A cysteine, the first of the CxxC motif typical of thioredoxins, sits in a loop at the site approached here. The target is a thioredoxin family protein from Methanomicrobia, and the binder is a 64-residue minibinder that meets it with two helices. All structures are computed, and every effect comes from comparing modelled interfaces, not from measurement.

Target sequence: MKVEIFGPEPSCVECKASLKNAKKAVKELGLDIEVVKKNVISDEGRKLGIALTPALVIDGKVIKLGSVPSKDAVKAAIERMLKMLEEEIEVVNTRIKELRR

Starting binder, the first working design: GPDEEAREALRGFGEWVRLMFGYLVDVLREQRRRLPPGEARRLIRAAFRNFARHVREEAREVAQ

Predicted structure:
Amino acid sequence: MKVEIFGPEPSCVECKASLKNAKKAVKELGLDIEVVKKNVISDEGRKLGIALTPALVIDGKVIKLGSVPSKDAVKAAIERMLKMLEEEIEVVNTRIKELRR
Amino acid sequence: GPDEEAREALRGFGEWVRLMFGYLVDVLREQRRRLPPGEARRLIRAAFRNFARHVREEAREVAQ
């Protein structure tokens, strides 16, 4: 899982604030999650269709566009993503048990 | 020196504006094809409002 901030290069005031908030969120969760800044003017930015910056992207999904995400918003987004992953694993495990029976 | 740093910052600001504008036009053309007309219009307005905010903020940084 990566936490990515998409924005212009060089980093603007809002991009720097977004990175700071995202790094604080990851630190508070105690997770080993990479936080990176990416240039929105890129093939990846085009493929994601990012038209407002800063953009918060977690695990390849656009979470928030066009404003600085708060630390708490980043924490909540990471927690939701982890919960969704846990639920997907549970579904797969249940299906495996059904197939083995 | 300070004067040289100011000139370089102004040049970098101009380059950034041009690159961001070109990028936004490209992305918004693509999004317009994929969205209902009302939604596309709202996205375009929001994107240029967002861009204008960034331009104003960076202009303040260059002027200081």

## Variant 1: R42E, E58R

On the binder's second helix, R42 has no stable target contact, while E58 rests against target C12. With both changed, predicted affinity rises, and this becomes the working design. E42 also lacks a stable contact, whereas R58 lies against target P10. Arginine's longer reach may suit this loop, though the changes are not tested separately.

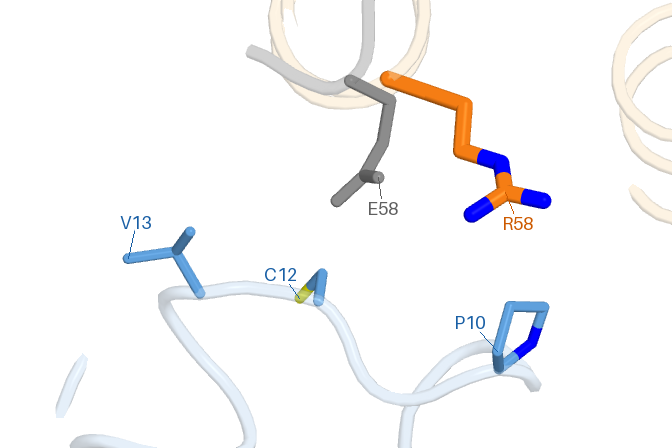
E58R near target P10, C12 and V13, with the old side chain gray, the new one orange and target residues blue. In every panel, a dashed line is a polar contact in that particular model; the text counts only contacts that most of the models share.

## Variant 2: Y23L, R53Y

Binder Y23, on the first helix, nestles among target V40, I41, G45, R46 and I50, hydrogen bonding to the G45 and I50 backbone. Binder R53 forms a salt bridge with target E14 and bonds to the G66 backbone. The variant is predicted to bind far worse and is dropped. No reliable pose emerges; leucine lacks the ring and hydroxyl, tyrosine lacks the charge, and either loss could be responsible.

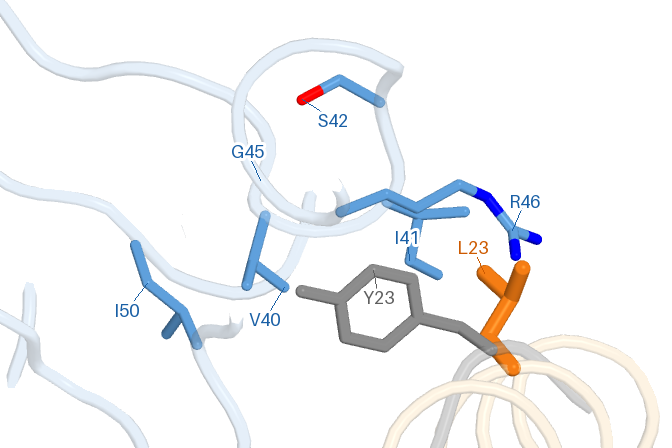
Y23L overlaid on the earlier pose, among target V40, I41, G45, R46 and I50.

## Variant 3: E61P

Near the end of the binder's second helix, E61 only grazes target V13. Proline here makes a much poorer predicted binder, so E61 stays. The variant cannot be placed with confidence. So faint a contact hardly explains this, and proline more likely disturbs the helix.

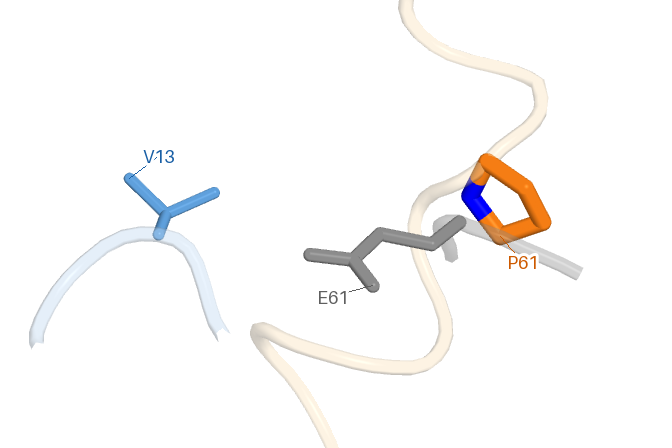
E61P overlaid on the earlier pose, beside target V13.

## Variant 4: A47P, R53Q

Binder A47 sits against target A51, and binder R53 engages target E14 and G66. Predicted affinity falls sharply, and neither change is kept. The binding geometry is unresolved. Proline may kink the second helix, while neutral glutamine cannot preserve the salt bridge.

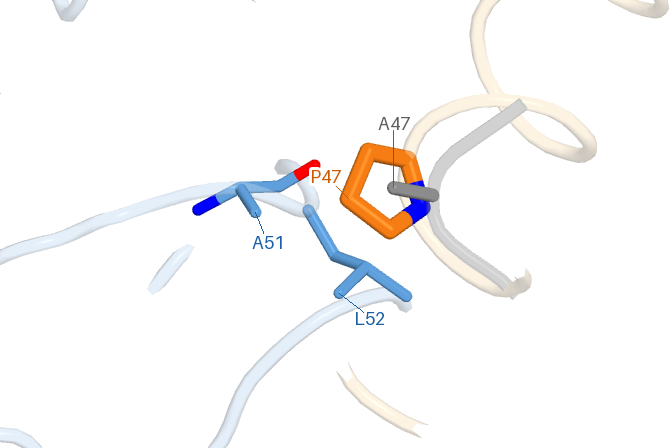
A47P overlaid on the earlier pose, by target A51 and L52.

## Variant 5: L19F, V27A, L28S

On the binder's first helix, V27 contacts target R46, G49 and A51, while L19 and L28 brush target I41 and A51, respectively. This combination is predicted to bind much worse and is set aside. It has no dependable pose. Alanine and serine plausibly strip nonpolar cover from the target loop, although the bulky phenylalanine may contribute.

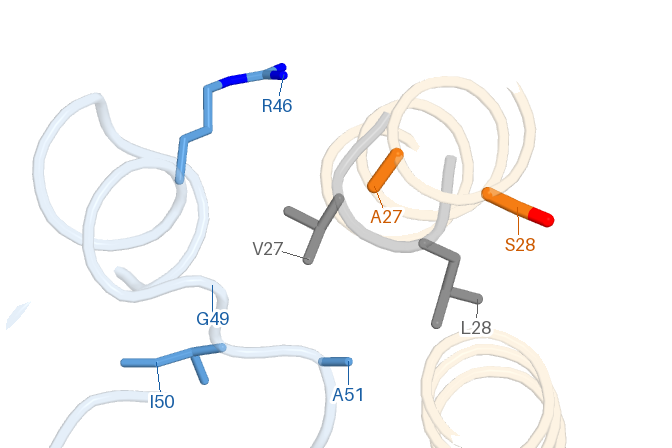
V27A and L28S overlaid on the earlier pose, with target R46, G49, I50 and A51.

## Variant 6: W16S, Q31T

Binder W16 lies against target P8, and Q31, further along the same helix, hydrogen bonds to the backbone of target G49. The result is a far poorer predicted binder, and the working design stands. The modelled placement is uncertain. Serine gives up an aromatic face well suited to proline, and threonine may be too short to reach the backbone.

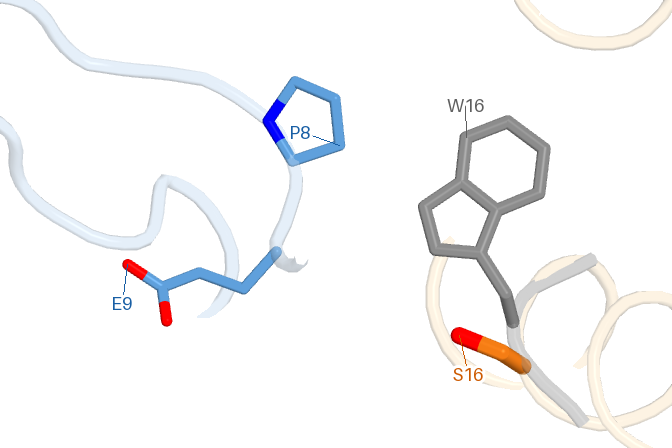
W16S overlaid on the earlier pose, near target P8 and E9.

## Variant 7: L19D, M20Q

Binder L19 skims target I41, while its neighbour M20 contacts target V40 and I41. The more polar pair is predicted to bind better and is carried forward. D19 still skims I41 and Q20 rests against it, but position 20 loses V40, and binder Y23 loses its packing against target I50. These contacts do not explain the gain; perhaps polar side chains suit a partly exposed edge.

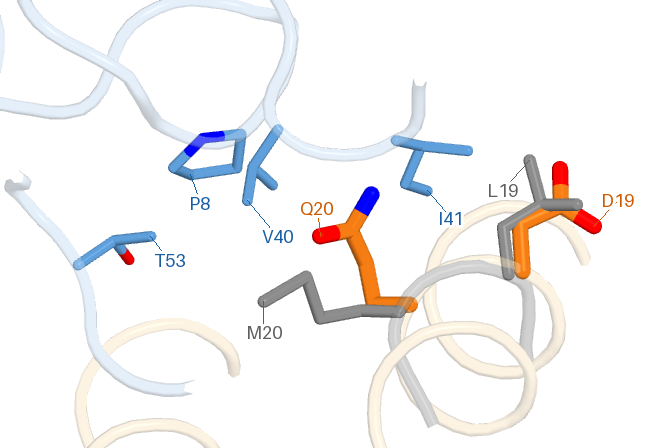
M20Q and L19D with target P8, V40, I41 and T53.

## Variant 8: L43Y, N50D

On the binder's second helix, L43 lightly meets target A51 and L52, while N50 leans on target L52 and bonds to the T53 backbone. Predicted affinity falls steeply, and the pair is discarded. No trustworthy complex is obtained. Aspartate lacks asparagine's hydrogen bond donor and may bury a charge, while tyrosine could crowd the loop.

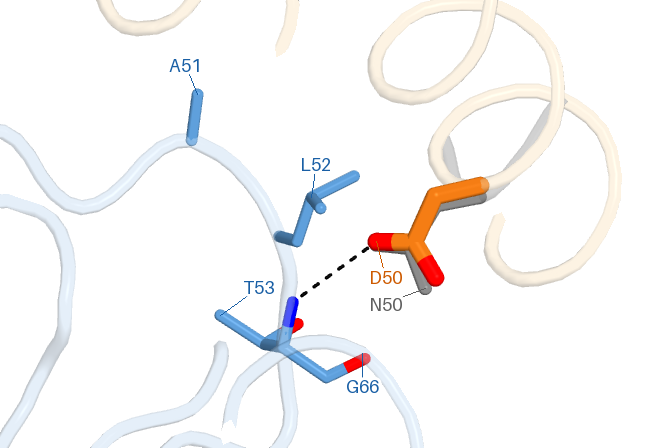
N50D with target A51, L52, T53 and G66.

## Variant 9: D26Y, A46I, R58K

Binder D26 and A46 make marginal contact with target R46 and L52, respectively, and binder R58 rests on target P10. The variant is a much poorer predicted binder and is not retained. Without a credible pose, added bulk, the lost negative charge and lysine's shorter reach all remain possible causes.

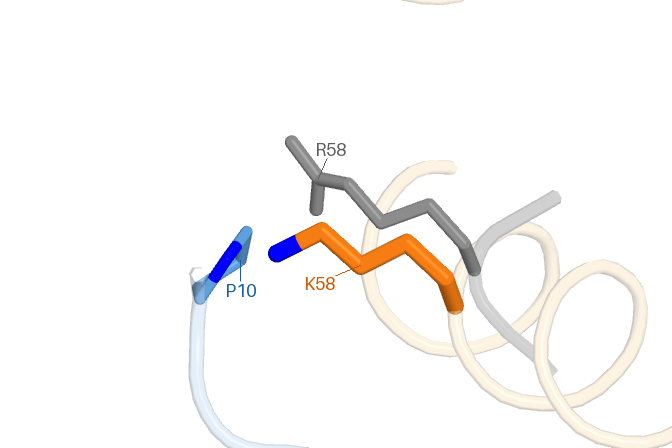
R58K overlaid on the earlier pose, beside target P10.

## Variant 10: E57T

E57, on the binder's second helix, lies at the fringe of target C12, V13 and E14. With this single change predicted affinity rises, and T57 joins the working design. Threonine only grazes V13, but binder A47 gains contact with target L52, and binder N50 gains a bond to the target G66 backbone. Removing a negative charge near E14 may let the helix settle closer.

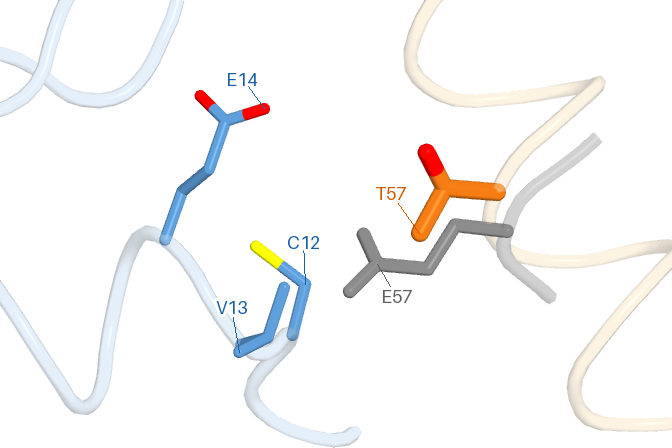
E57T beside target C12, V13 and E14.

## Variant 11: L24F, D26K, H54Y

Binder L24 contacts target A51, D26 forms a salt bridge with target R46, and H54 hydrogen bonds to both backbone and side chain of target T53. Changed together, they are predicted to bind far worse, so the originals remain. The arrangement is indeterminate. Lysine probably repels R46, and the larger rings may not fit against the loop.

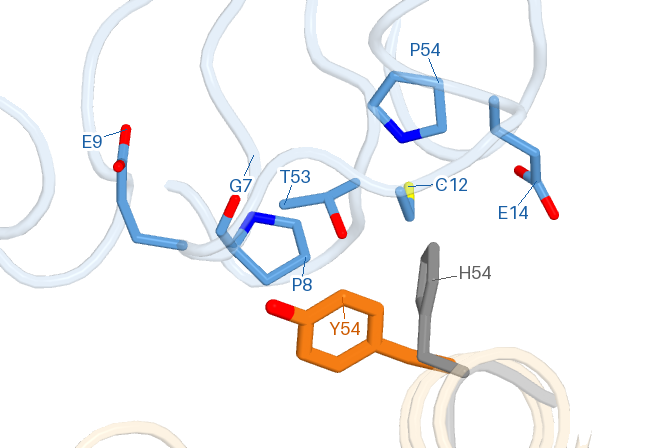
H54Y overlaid on the earlier pose, with target residues including C12, E14, T53 and P54.

## Variant 12: L24E, E61R

Binder L24 covers target A51, whereas E61 scarcely reaches target V13. Predicted affinity falls markedly, and the variant is abandoned. No firm pose is found. A carboxylate against alanine's methyl group is a likely penalty, though the charge reversal at position 61 cannot be excluded.

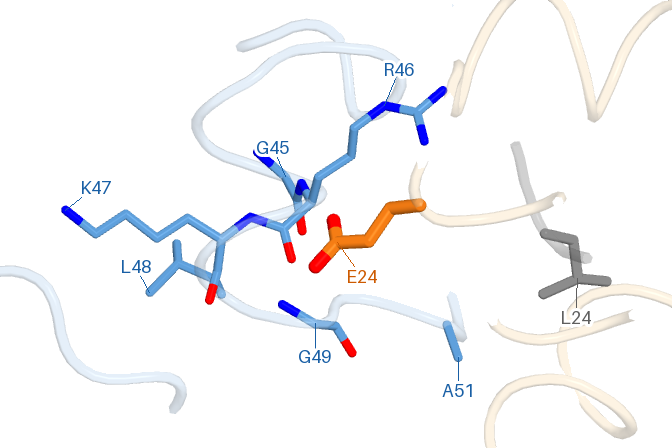
L24E overlaid on the earlier pose, near target G45 to G49 and A51.

## Variant 13: E4D, R7A, F48L

Binder E4 and R7, on the first helix, and F48, on the second, have no persistent target contact. The variant is a better predicted binder and becomes the working design. The new residues make no lasting contact either, so any benefit is presumably indirect, perhaps through the binder's own packing.

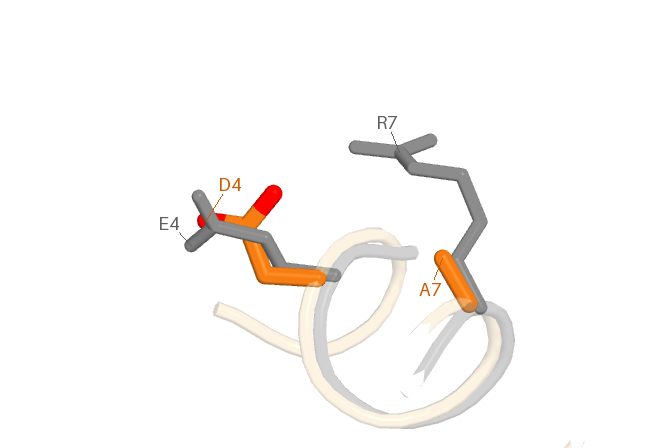
E4D and R7A, with no target residue near enough to draw.

## Variant 14: D19S, D26T, V27Y

Binder D19 brushes target I41, D26 pairs with target R46, and V27 fits against target G49 and A51. The trio is predicted to bind much worse and is left behind. Its position on the target is unclear. Threonine cannot form the salt bridge, and tyrosine may be too large where valine approaches the loop.

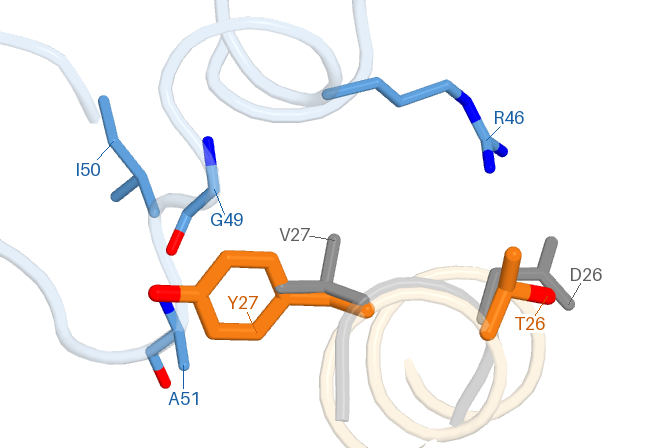
V27Y and D26T overlaid on the earlier pose, with target R46, G49, I50 and A51.

## Variant 15: D26N, A46G

Binder D26 pairs with target R46, and binder A46 just reaches target L52. Predicted affinity falls substantially, leaving the working design unchanged. N26 now only grazes the arginine, G46 keeps a faint L52 contact, and binder Q31 loses its bond to target G49. The missing charge is a plausible cause, as is glycine loosening the helix.

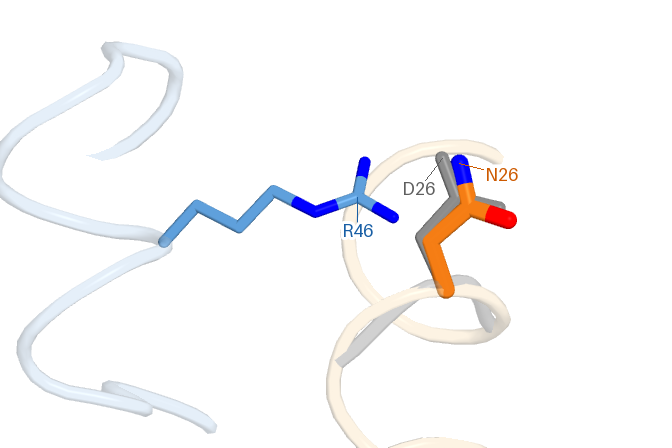
D26N beside target R46.

## Variant 16: L24F, E61D

Binder L24 rests on target A51, and E61 lightly touches target C12 and V13. This is a far poorer predicted binder and is not adopted. F24 still contacts A51, while D61 has no stable partner. These small differences do not explain so large a loss; the ring may fit awkwardly, or aspartate may weaken the helix.

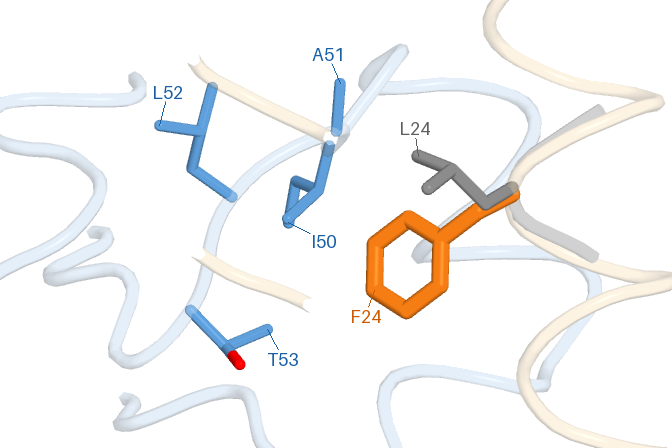
L24F with target I50, A51, L52 and T53.

## The resulting design

The best design is variant 13, which carries E4D, R7A, L19D, M20Q, R42E, F48L, E57T and E58R. It is predicted to bind far better than the start, with a confidently modelled interface.

Final sequence: GPDDEAAEALRGFGEWVRDQFGYLVDVLREQRRRLPPGEARELIRAALRNFARHVRTRAREVAQ

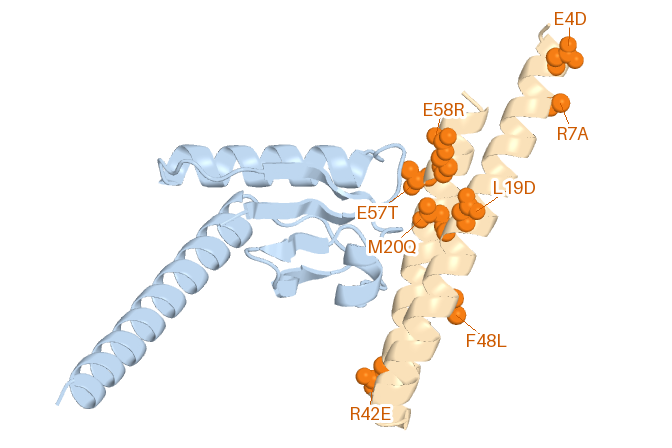
The final complex, with the target pale blue, the binder pale orange and side chains that differ from the start as orange spheres.

The predictions favor a binder that covers the target's G49 to T53 loop with modest nonpolar side chains and hydrogen bonds to its backbone. Binder L24, V27 and A47 supply the cover, while the amides Q31 and N50 and the imidazole of H54 supply the bonds. Aromatic residues extend the interface, with binder W16 on target P8 and Y23 among target V40, I41, G45, R46 and I50. Complementary charges pair binder D26 with target R46 and binder R53 with target E14, and the long R58 reaches target P10.

The predictions also favor small, neutral threonine over glutamate at binder position 57, and accept polar residues at 19 and 20. They disfavor proline in the second helix, bulky rings at 24 and 27, smaller replacements for the aromatics, and loss of either salt bridge. Only E57T and E61P are tested alone, so the other preferences remain inferences from combined changes.